User: A phenylalanine lies on a strand just past a glycine-rich loop in the target, a DUF1934 domain-containing protein from Bacillaceae. What suits a minibinder to this surface?

The target is: MADNQNHLKMPIKVTFQSEIINADNDREFVVFGADGQYYIKGDSEYIVFSEELEGKEKVDCFYKITDKEVRLKRSGDINMLQSFRAGETTDGSYQGGGARFQFETETEKVVLMKDPDKKRGCLQLDYKLKVQDQITGQYLITINYEEEQAR

The starting binder is: QPLPDNVTMDVEYDGKKRTAQLVRYERIGSRLREVYALPADKFLEIISEGPSITARIIDESEVNR

The predicted pose of the binder on its target:
Amino acid sequence: MADNQNHLKMPIKVTFQSEIINADNDREFVVFGADGQYYIKGDSEYIVFSEELEGKEKVDCFYKITDKEVRLKRSGDINMLQSFRAGETTDGSYQGGGARFQFETETEKVVLMKDPDKKRGCLQLDYKLKVQDQITGQYLITINYEEEQAR
Amino acid sequence: QPLPDNVTMDVEYDGKKRTAQLVRYERIGSRLREVYALPADKFLEIISEGPSITARIIDESEVNR
């Protein structure tokens, strides 16, 4: 039992960036900032923050990071589950607006980089989203997080 | 380009699994909008933009915006 850091928790500032590549190779960027939490529980790391979607739906986003997988839960006005495993296609689910359906995530890359002091890091996800075998978009997500300083 | 005519999706709606036929497929900037037909003149609108999906049940008058 080398290190008991299973309950590390810190407030963070999140910068979320999405590069969106549509079918004709046009690129678009979405960027926002949020306050959130970073914590470690067991062998998992968590990045948690709130997001407002285009239709004004509010959700809490939970990124669970393990050695082989990142799992995203969006919970609130809609509910969405999505997994990312490098080199794999995984199933996800959406529930909202009176309907529930499945989708797929075809993940190219999952990378987590952390500074040695563990007070900031960067999660990158490169993937394609597929609904009924149609690719709806290709995304490069970059989530930068940094410990929020006390005064 | 023509609408792909035999595209359907399985959706749970009104407590039942249904097969919904695609009736609109439109790109709006970097957004993809799909509309699927449901019973009783209802439609499922799915908008994919950024890292997220937004879905709504809409009436026929909203299908053409």

Reply: Every structure and outcome here is computed, and none is measured. Each mutant is compared with its parent, the best design so far. Substitutions are always in the binder.

User: The starting design has no reliable pose to show contacts. Do Leu44 to Tyr and Thr54 to Arg together do anything to binding?

Reply: Yes, they are predicted to strengthen it, and this mutant becomes the parent. Tyr44 packs on target Ala99 and Phe101 and hydrogen-bonds to the backbone of Gly96 and Ala99. Arg54 forms a salt bridge with target Glu57. Either substitution could be responsible.

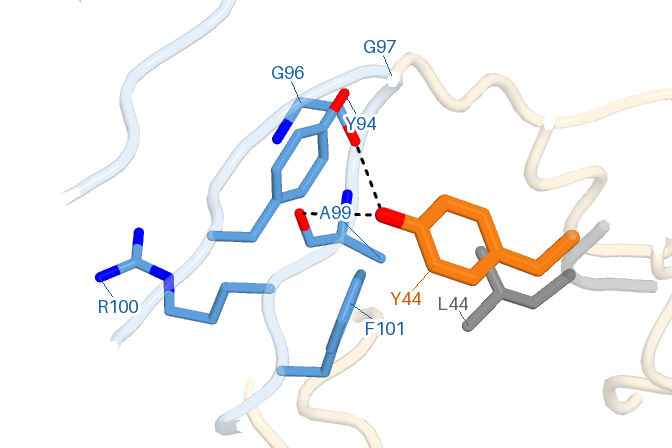
Leu44 to Tyr near target Gly96, Ala99 and Phe101, with the old side chain gray, the new one orange and the target blue. These views use one predicted model apiece and draw its polar contacts as dashes; the text goes by what most predictions agree on, which may be fewer bonds.

User: Met9 rests against target Phe101 and Val131. Is Met9 to Phe likely to make the binder stickier?

Reply: No, likely less sticky. The pose becomes uncertain, perhaps because a rigid ring cannot fit where a flexible chain does.

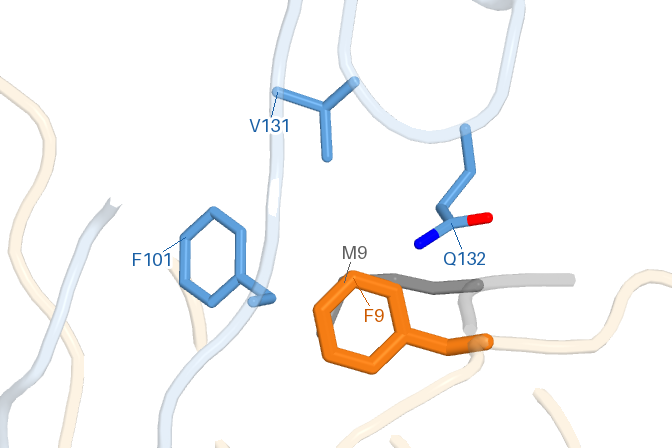
Met9 to Phe beside target Phe101, Val131 and Gln132.

User: Asp10 packs on target Gln132. Would the Asp10 to Asn mutant outcompete the parent?

Reply: Plausibly not; they look evenly matched. Asn10 only grazes target Phe101 and Gln132, while binder Arg31 gains packing on target Glu54. The charge at position 10 seems dispensable.

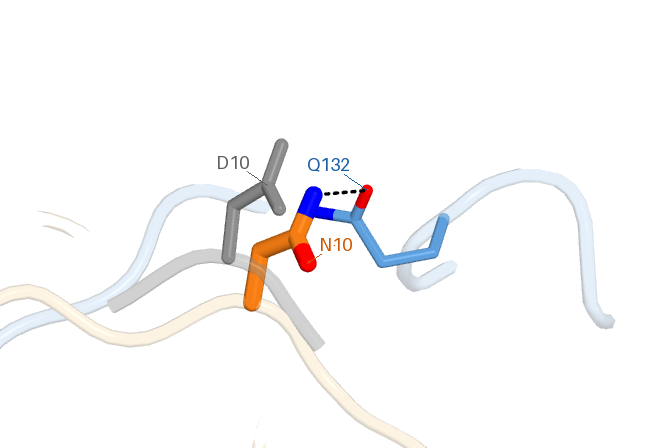
Asp10 to Asn beside target Gln132.

User: Arg31 has a salt bridge with target Glu54. Is binding worse or better with Arg31 to Tyr?

Reply: Neither; it is predicted to be unchanged. Tyr31 makes no lasting contact, so the bridge probably contributes little.

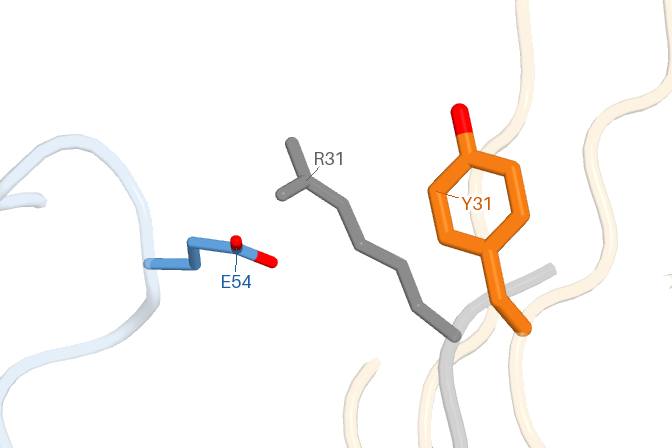
Arg31 to Tyr near target Glu54.

User: Tyr13 just brushes target Gly98. How does the Tyr13 to Glu mutant compare?

Reply: It is predicted to bind far more weakly, with no dependable pose. That faint contact does not explain the loss, though the ring may support the binder's first strand.

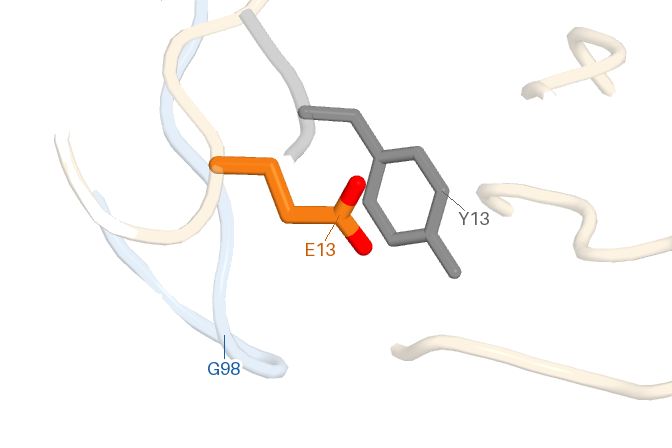
Tyr13 to Glu near target Gly98.

User: Met9 touches target Phe101 and Val131, and Arg54 pairs with target Glu57. Is Met9 to Gln with Arg54 to Glu worth pursuing?

Reply: No, predicted binding is far worse and the pose is unresolved. Glu54 could repel target Glu57, and Gln9 brings an amide to a greasy patch, but their effects cannot be separated.

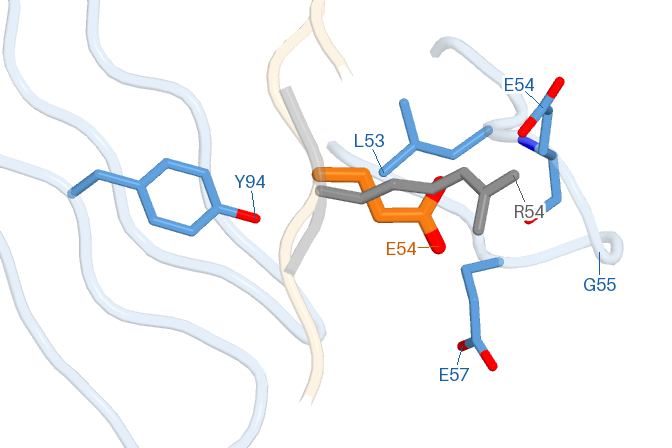
Arg54 to Glu near target Leu53, Glu54 and Glu57.

User: Besides Met9's contacts, Ser30 touches target Glu28. Pro51 packs on target Phe16 and Ile141, and Ile53 on Met80 and Tyr94, with backbone hydrogen bonds to target Arg74 and Tyr94 respectively. Do Met9 to Val, Ser30 to Tyr, Pro51 to Met and Ile53 to Leu together affect binding?

Reply: Yes, they weaken it in the prediction, leaving no clear pose. Several packed side chains change shape at once, so none can be singled out.

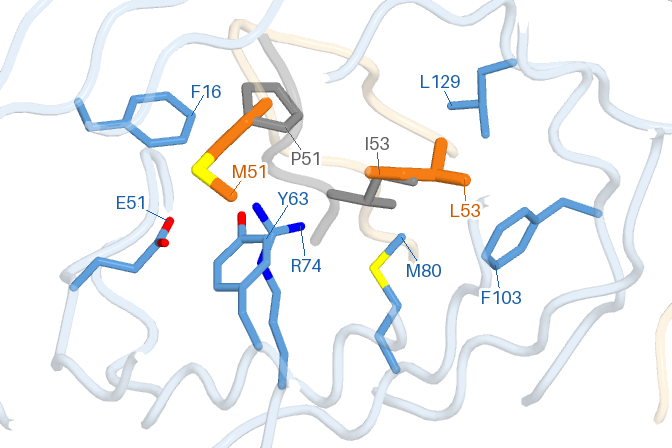
Ile53 to Leu and Pro51 to Met near target Phe16, Arg74 and Met80.

User: Is Met9 to Arg, against target Phe101 and Val131, likely to make the binder stickier?

Reply: No, likely unchanged. Arg9 packs on both residues, presumably using its flexible hydrocarbon stem much as methionine does.

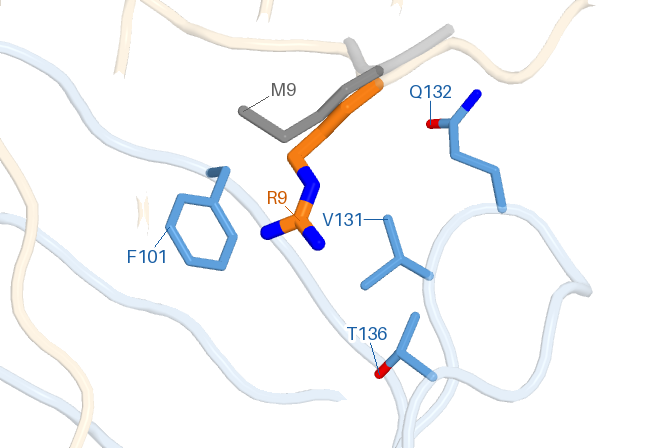
Met9 to Arg beside target Phe101 and Val131.

User: Val7, in a loop, packs on target Gln134. Would Val7 to Ile outcompete the parent?

Reply: Plausibly not; the predictions are about level. Ile7 makes only slight contact with Gln134, and binder Ile57 loses a backbone hydrogen bond to target Gly97. Neither contact appears decisive.

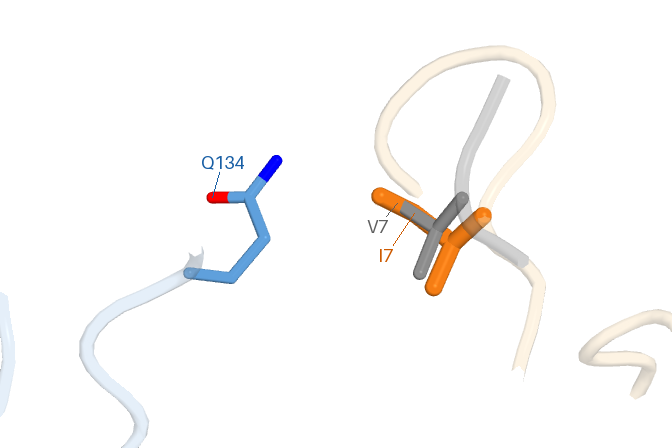
Val7 to Ile beside target Gln134.

User: Pro51 sits on target Phe16 and Ile141. Ala55 packs on target Tyr94 and has backbone hydrogen bonds to it and Gly97. Is binding worse or better with Pro51 to Arg plus Ala55 to Arg?

Reply: It is predicted to be far worse, without a trustworthy pose. Long, charged chains may crowd these close contacts, though either substitution could dominate.

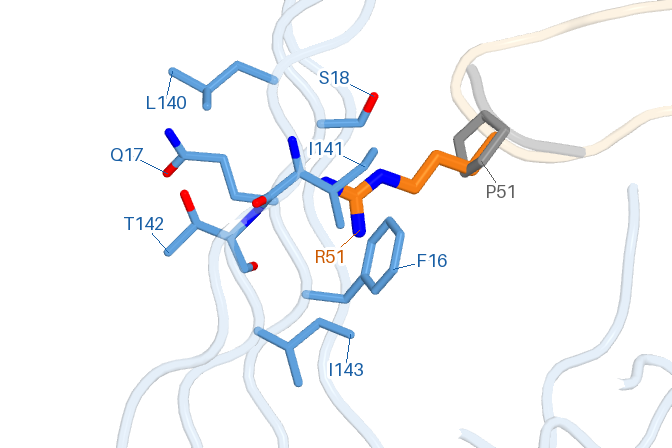
Pro51 to Arg, overlaid on the parent's pose, near target Phe16, Ser18 and Ile141.

User: How does Pro51 to Trp alone, at that same Phe16 and Ile141 patch, compare with the parent?

Reply: Modelled binding is weaker, and the pose is uncertain. Every mutant replacing this proline fares worse, suggesting that its compact shape or its hold on the loop matters more than added hydrophobic surface.

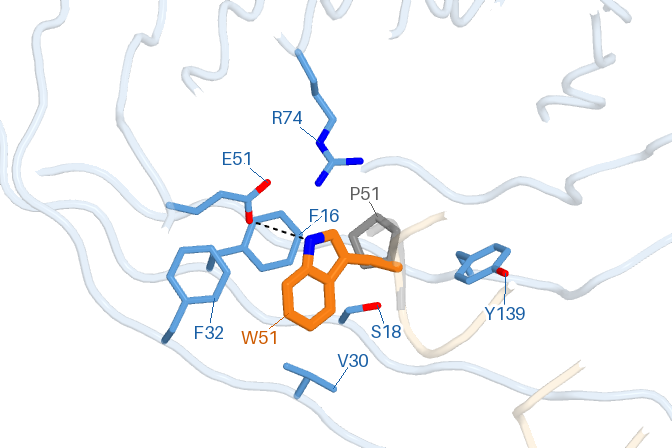
Pro51 to Trp near target Phe16, Arg74 and Tyr139.

User: Val11 lightly touches target Arg100 and Phe101. Is Val11 to Asp worth pursuing?

Reply: No, it is predicted to bind far worse, with no settled pose. Despite the nearby arginine, aspartate may suffer beside the aromatic ring or unsettle the strand, which valine suits much better.

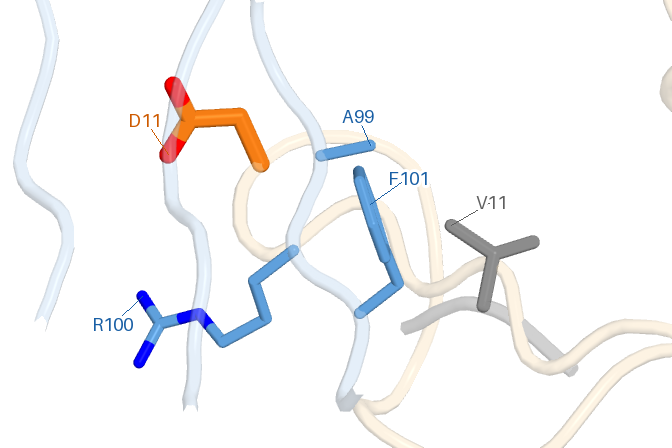
Val11 to Asp, overlaid on the parent's pose, near target Ala99, Arg100 and Phe101.

User: Gly29, in a loop, skims target Asn22 and Glu28. Does Gly29 to Ser do anything to binding?

Reply: Not really, it is predicted to be neutral. Ser29 still brushes Glu28, so there seems to be room for a small side chain.

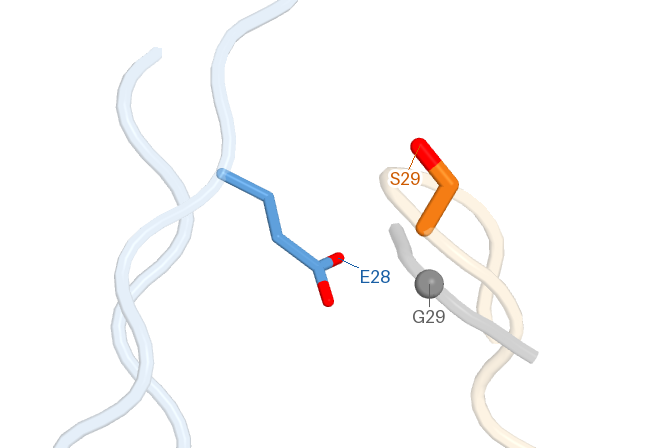
Gly29 to Ser near target Glu28.

User: Arg56 grazes target Gly97. Is Arg56 to Ser likely to make the binder stickier?

Reply: No, likely unchanged. Ser56 keeps that faint contact, suggesting the long side chain is unnecessary. A salt bridge appears between binder Glu12 and target Arg100, without evident benefit.

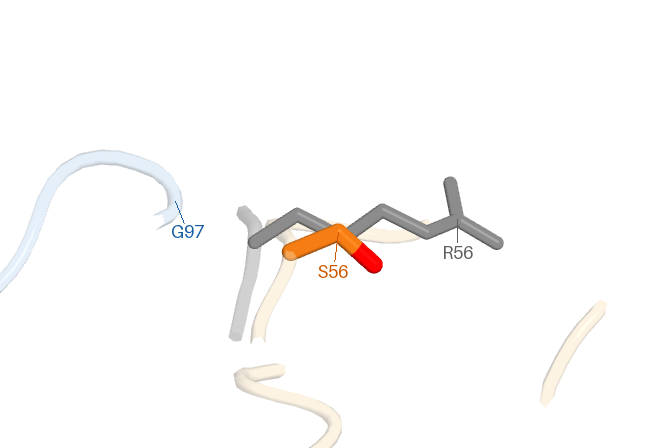
Arg56 to Ser near target Gly97.

User: Tyr25 has no persistent target contact. Would Tyr25 to Arg outcompete the parent?

Reply: Yes, plausibly it would, and it becomes the parent. Arg25 has no persistent contact either, so the contacts leave the gain unexplained.

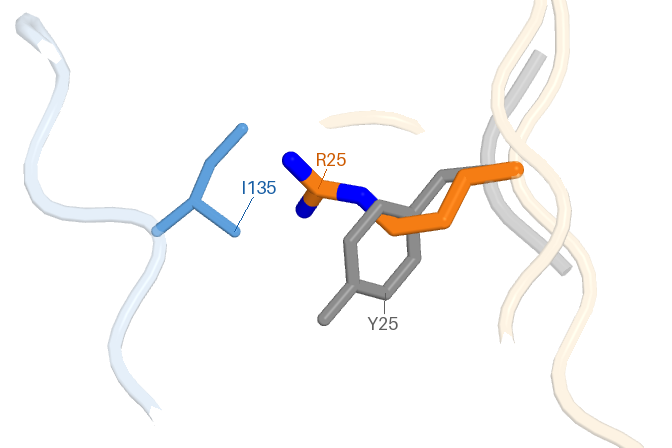
Tyr25 to Arg near target Ile135.

User: Ser48, on the same strand as Tyr44, also lacks a steady contact. Is binding worse or better with Ser48 to Phe?

Reply: It is predicted to be far better, and the substitution is kept. Phe48 packs on target Leu129, probably covering hydrophobic surface that serine cannot reach.

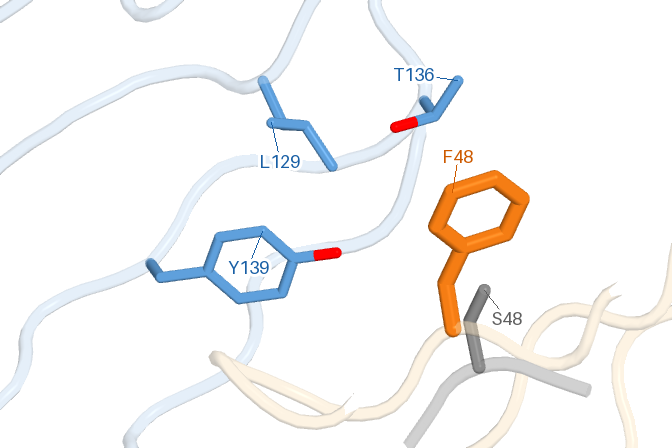
Ser48 to Phe near target Leu129, Thr136 and Tyr139.

User: Met9 packs on target Phe101 and Val131, and Ser30 on Glu28. Ser52 brushes target Glu51, Leu53 and Arg74, while Leu22 has no regular partner. How does a mutant with Met9 to Leu, Leu22 to Met, Ser30 to Ala and Ser52 to Ala compare?

Reply: It is predicted to bind more tightly, and all four carry forward. Leu9 keeps target Phe101, Ala30 keeps Glu28, Ala52 grazes Leu53 and Arg74, and Met22 stays out of steady contact. Binder Glu12 loses a salt bridge this parent has with target Arg100, and binder Glu49 comes near the like-charged target Glu54. These contacts do not explain the gain, and no single substitution can take credit.

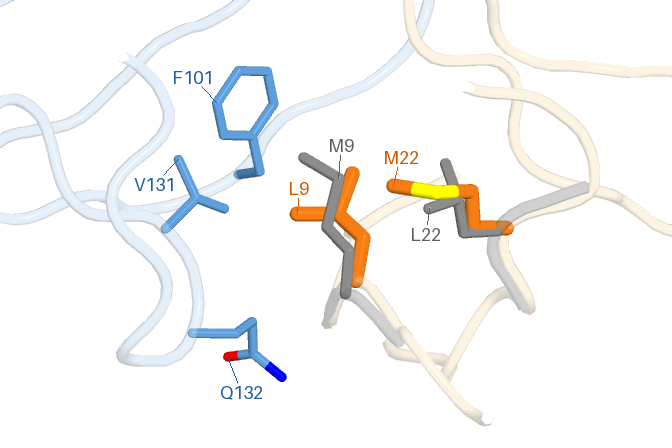
Met9 to Leu and Leu22 to Met, with target Phe101, Val131 and Gln132.

User: Tyr44 packs on target Ala99 and Phe101 and hydrogen-bonds to the Gly96 backbone. Is Tyr44 to Leu worth pursuing?

Reply: No, predicted binding is worse. Leu44 retains only the Ala99 contact. This isolates position 44 and suggests that tyrosine helps through its ring, its hydroxyl or both.

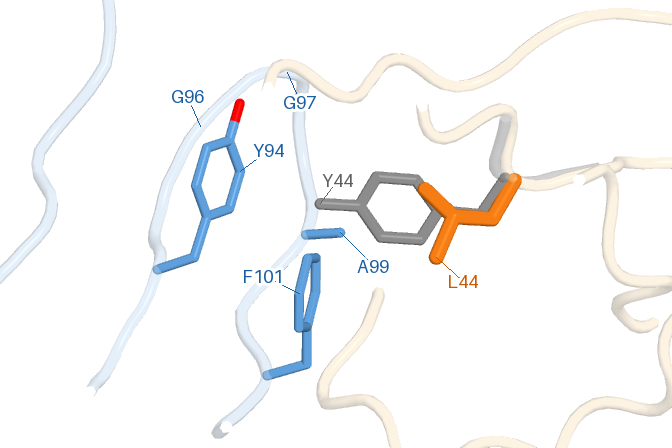
Tyr44 to Leu near target Gly96, Ala99 and Phe101.

User: Which design is best overall?

Reply: The parent of that last mutant, with Leu9, Met22, Arg25, Ala30, Tyr44, Phe48, Ala52 and Arg54. Its modelled interface is confident, and it is predicted to bind far better than the start.

Its sequence is: QPLPDNVTLDVEYDGKKRTAQMVRRERIGARLREVYALPADKFYEIIFEGPAIRARIIDESEVNR

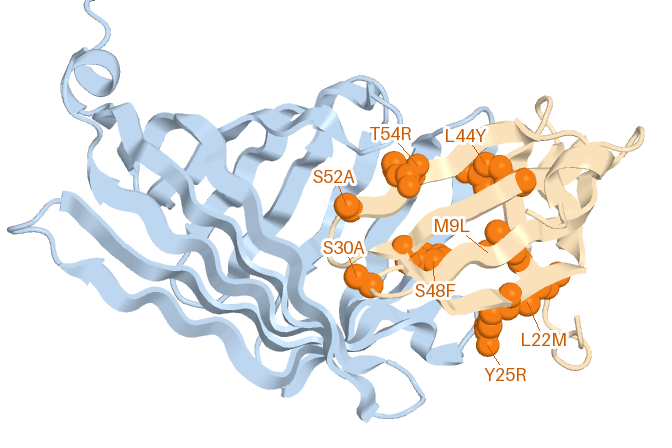
The final complex, with the target pale blue, the binder pale orange and the side chains that differ from the start as orange spheres.

User: What does this target want from a binder?

Reply: The predictions favor hydrophobic cover of its strands, edged with backbone hydrogen bonds. Binder Leu9, Tyr44 and Ile46 gather on target Phe101, with the tyrosine also reaching the Gly96 backbone. An aromatic ring at binder position 48 covers target Leu129, Val131 and Thr136. Compact Pro51 fits against target Phe16 and Ile141, while binder Ile53 and Ala55 pack and hydrogen-bond at target Tyr94.

They also favor Arg25, for unclear reasons, and keeping Arg54 beside target Glu54 and Glu57, although its effect is never isolated and its salt bridge is absent from the final model. Binder positions 7, 10, 29, 31 and 56 tolerate the substitutions tried. The predictions argue against phenylalanine at 9, acidic residues at 11 and 13, leucine at 44 and bulk at 51, and less certainly against glutamate at 54 and arginine at 55.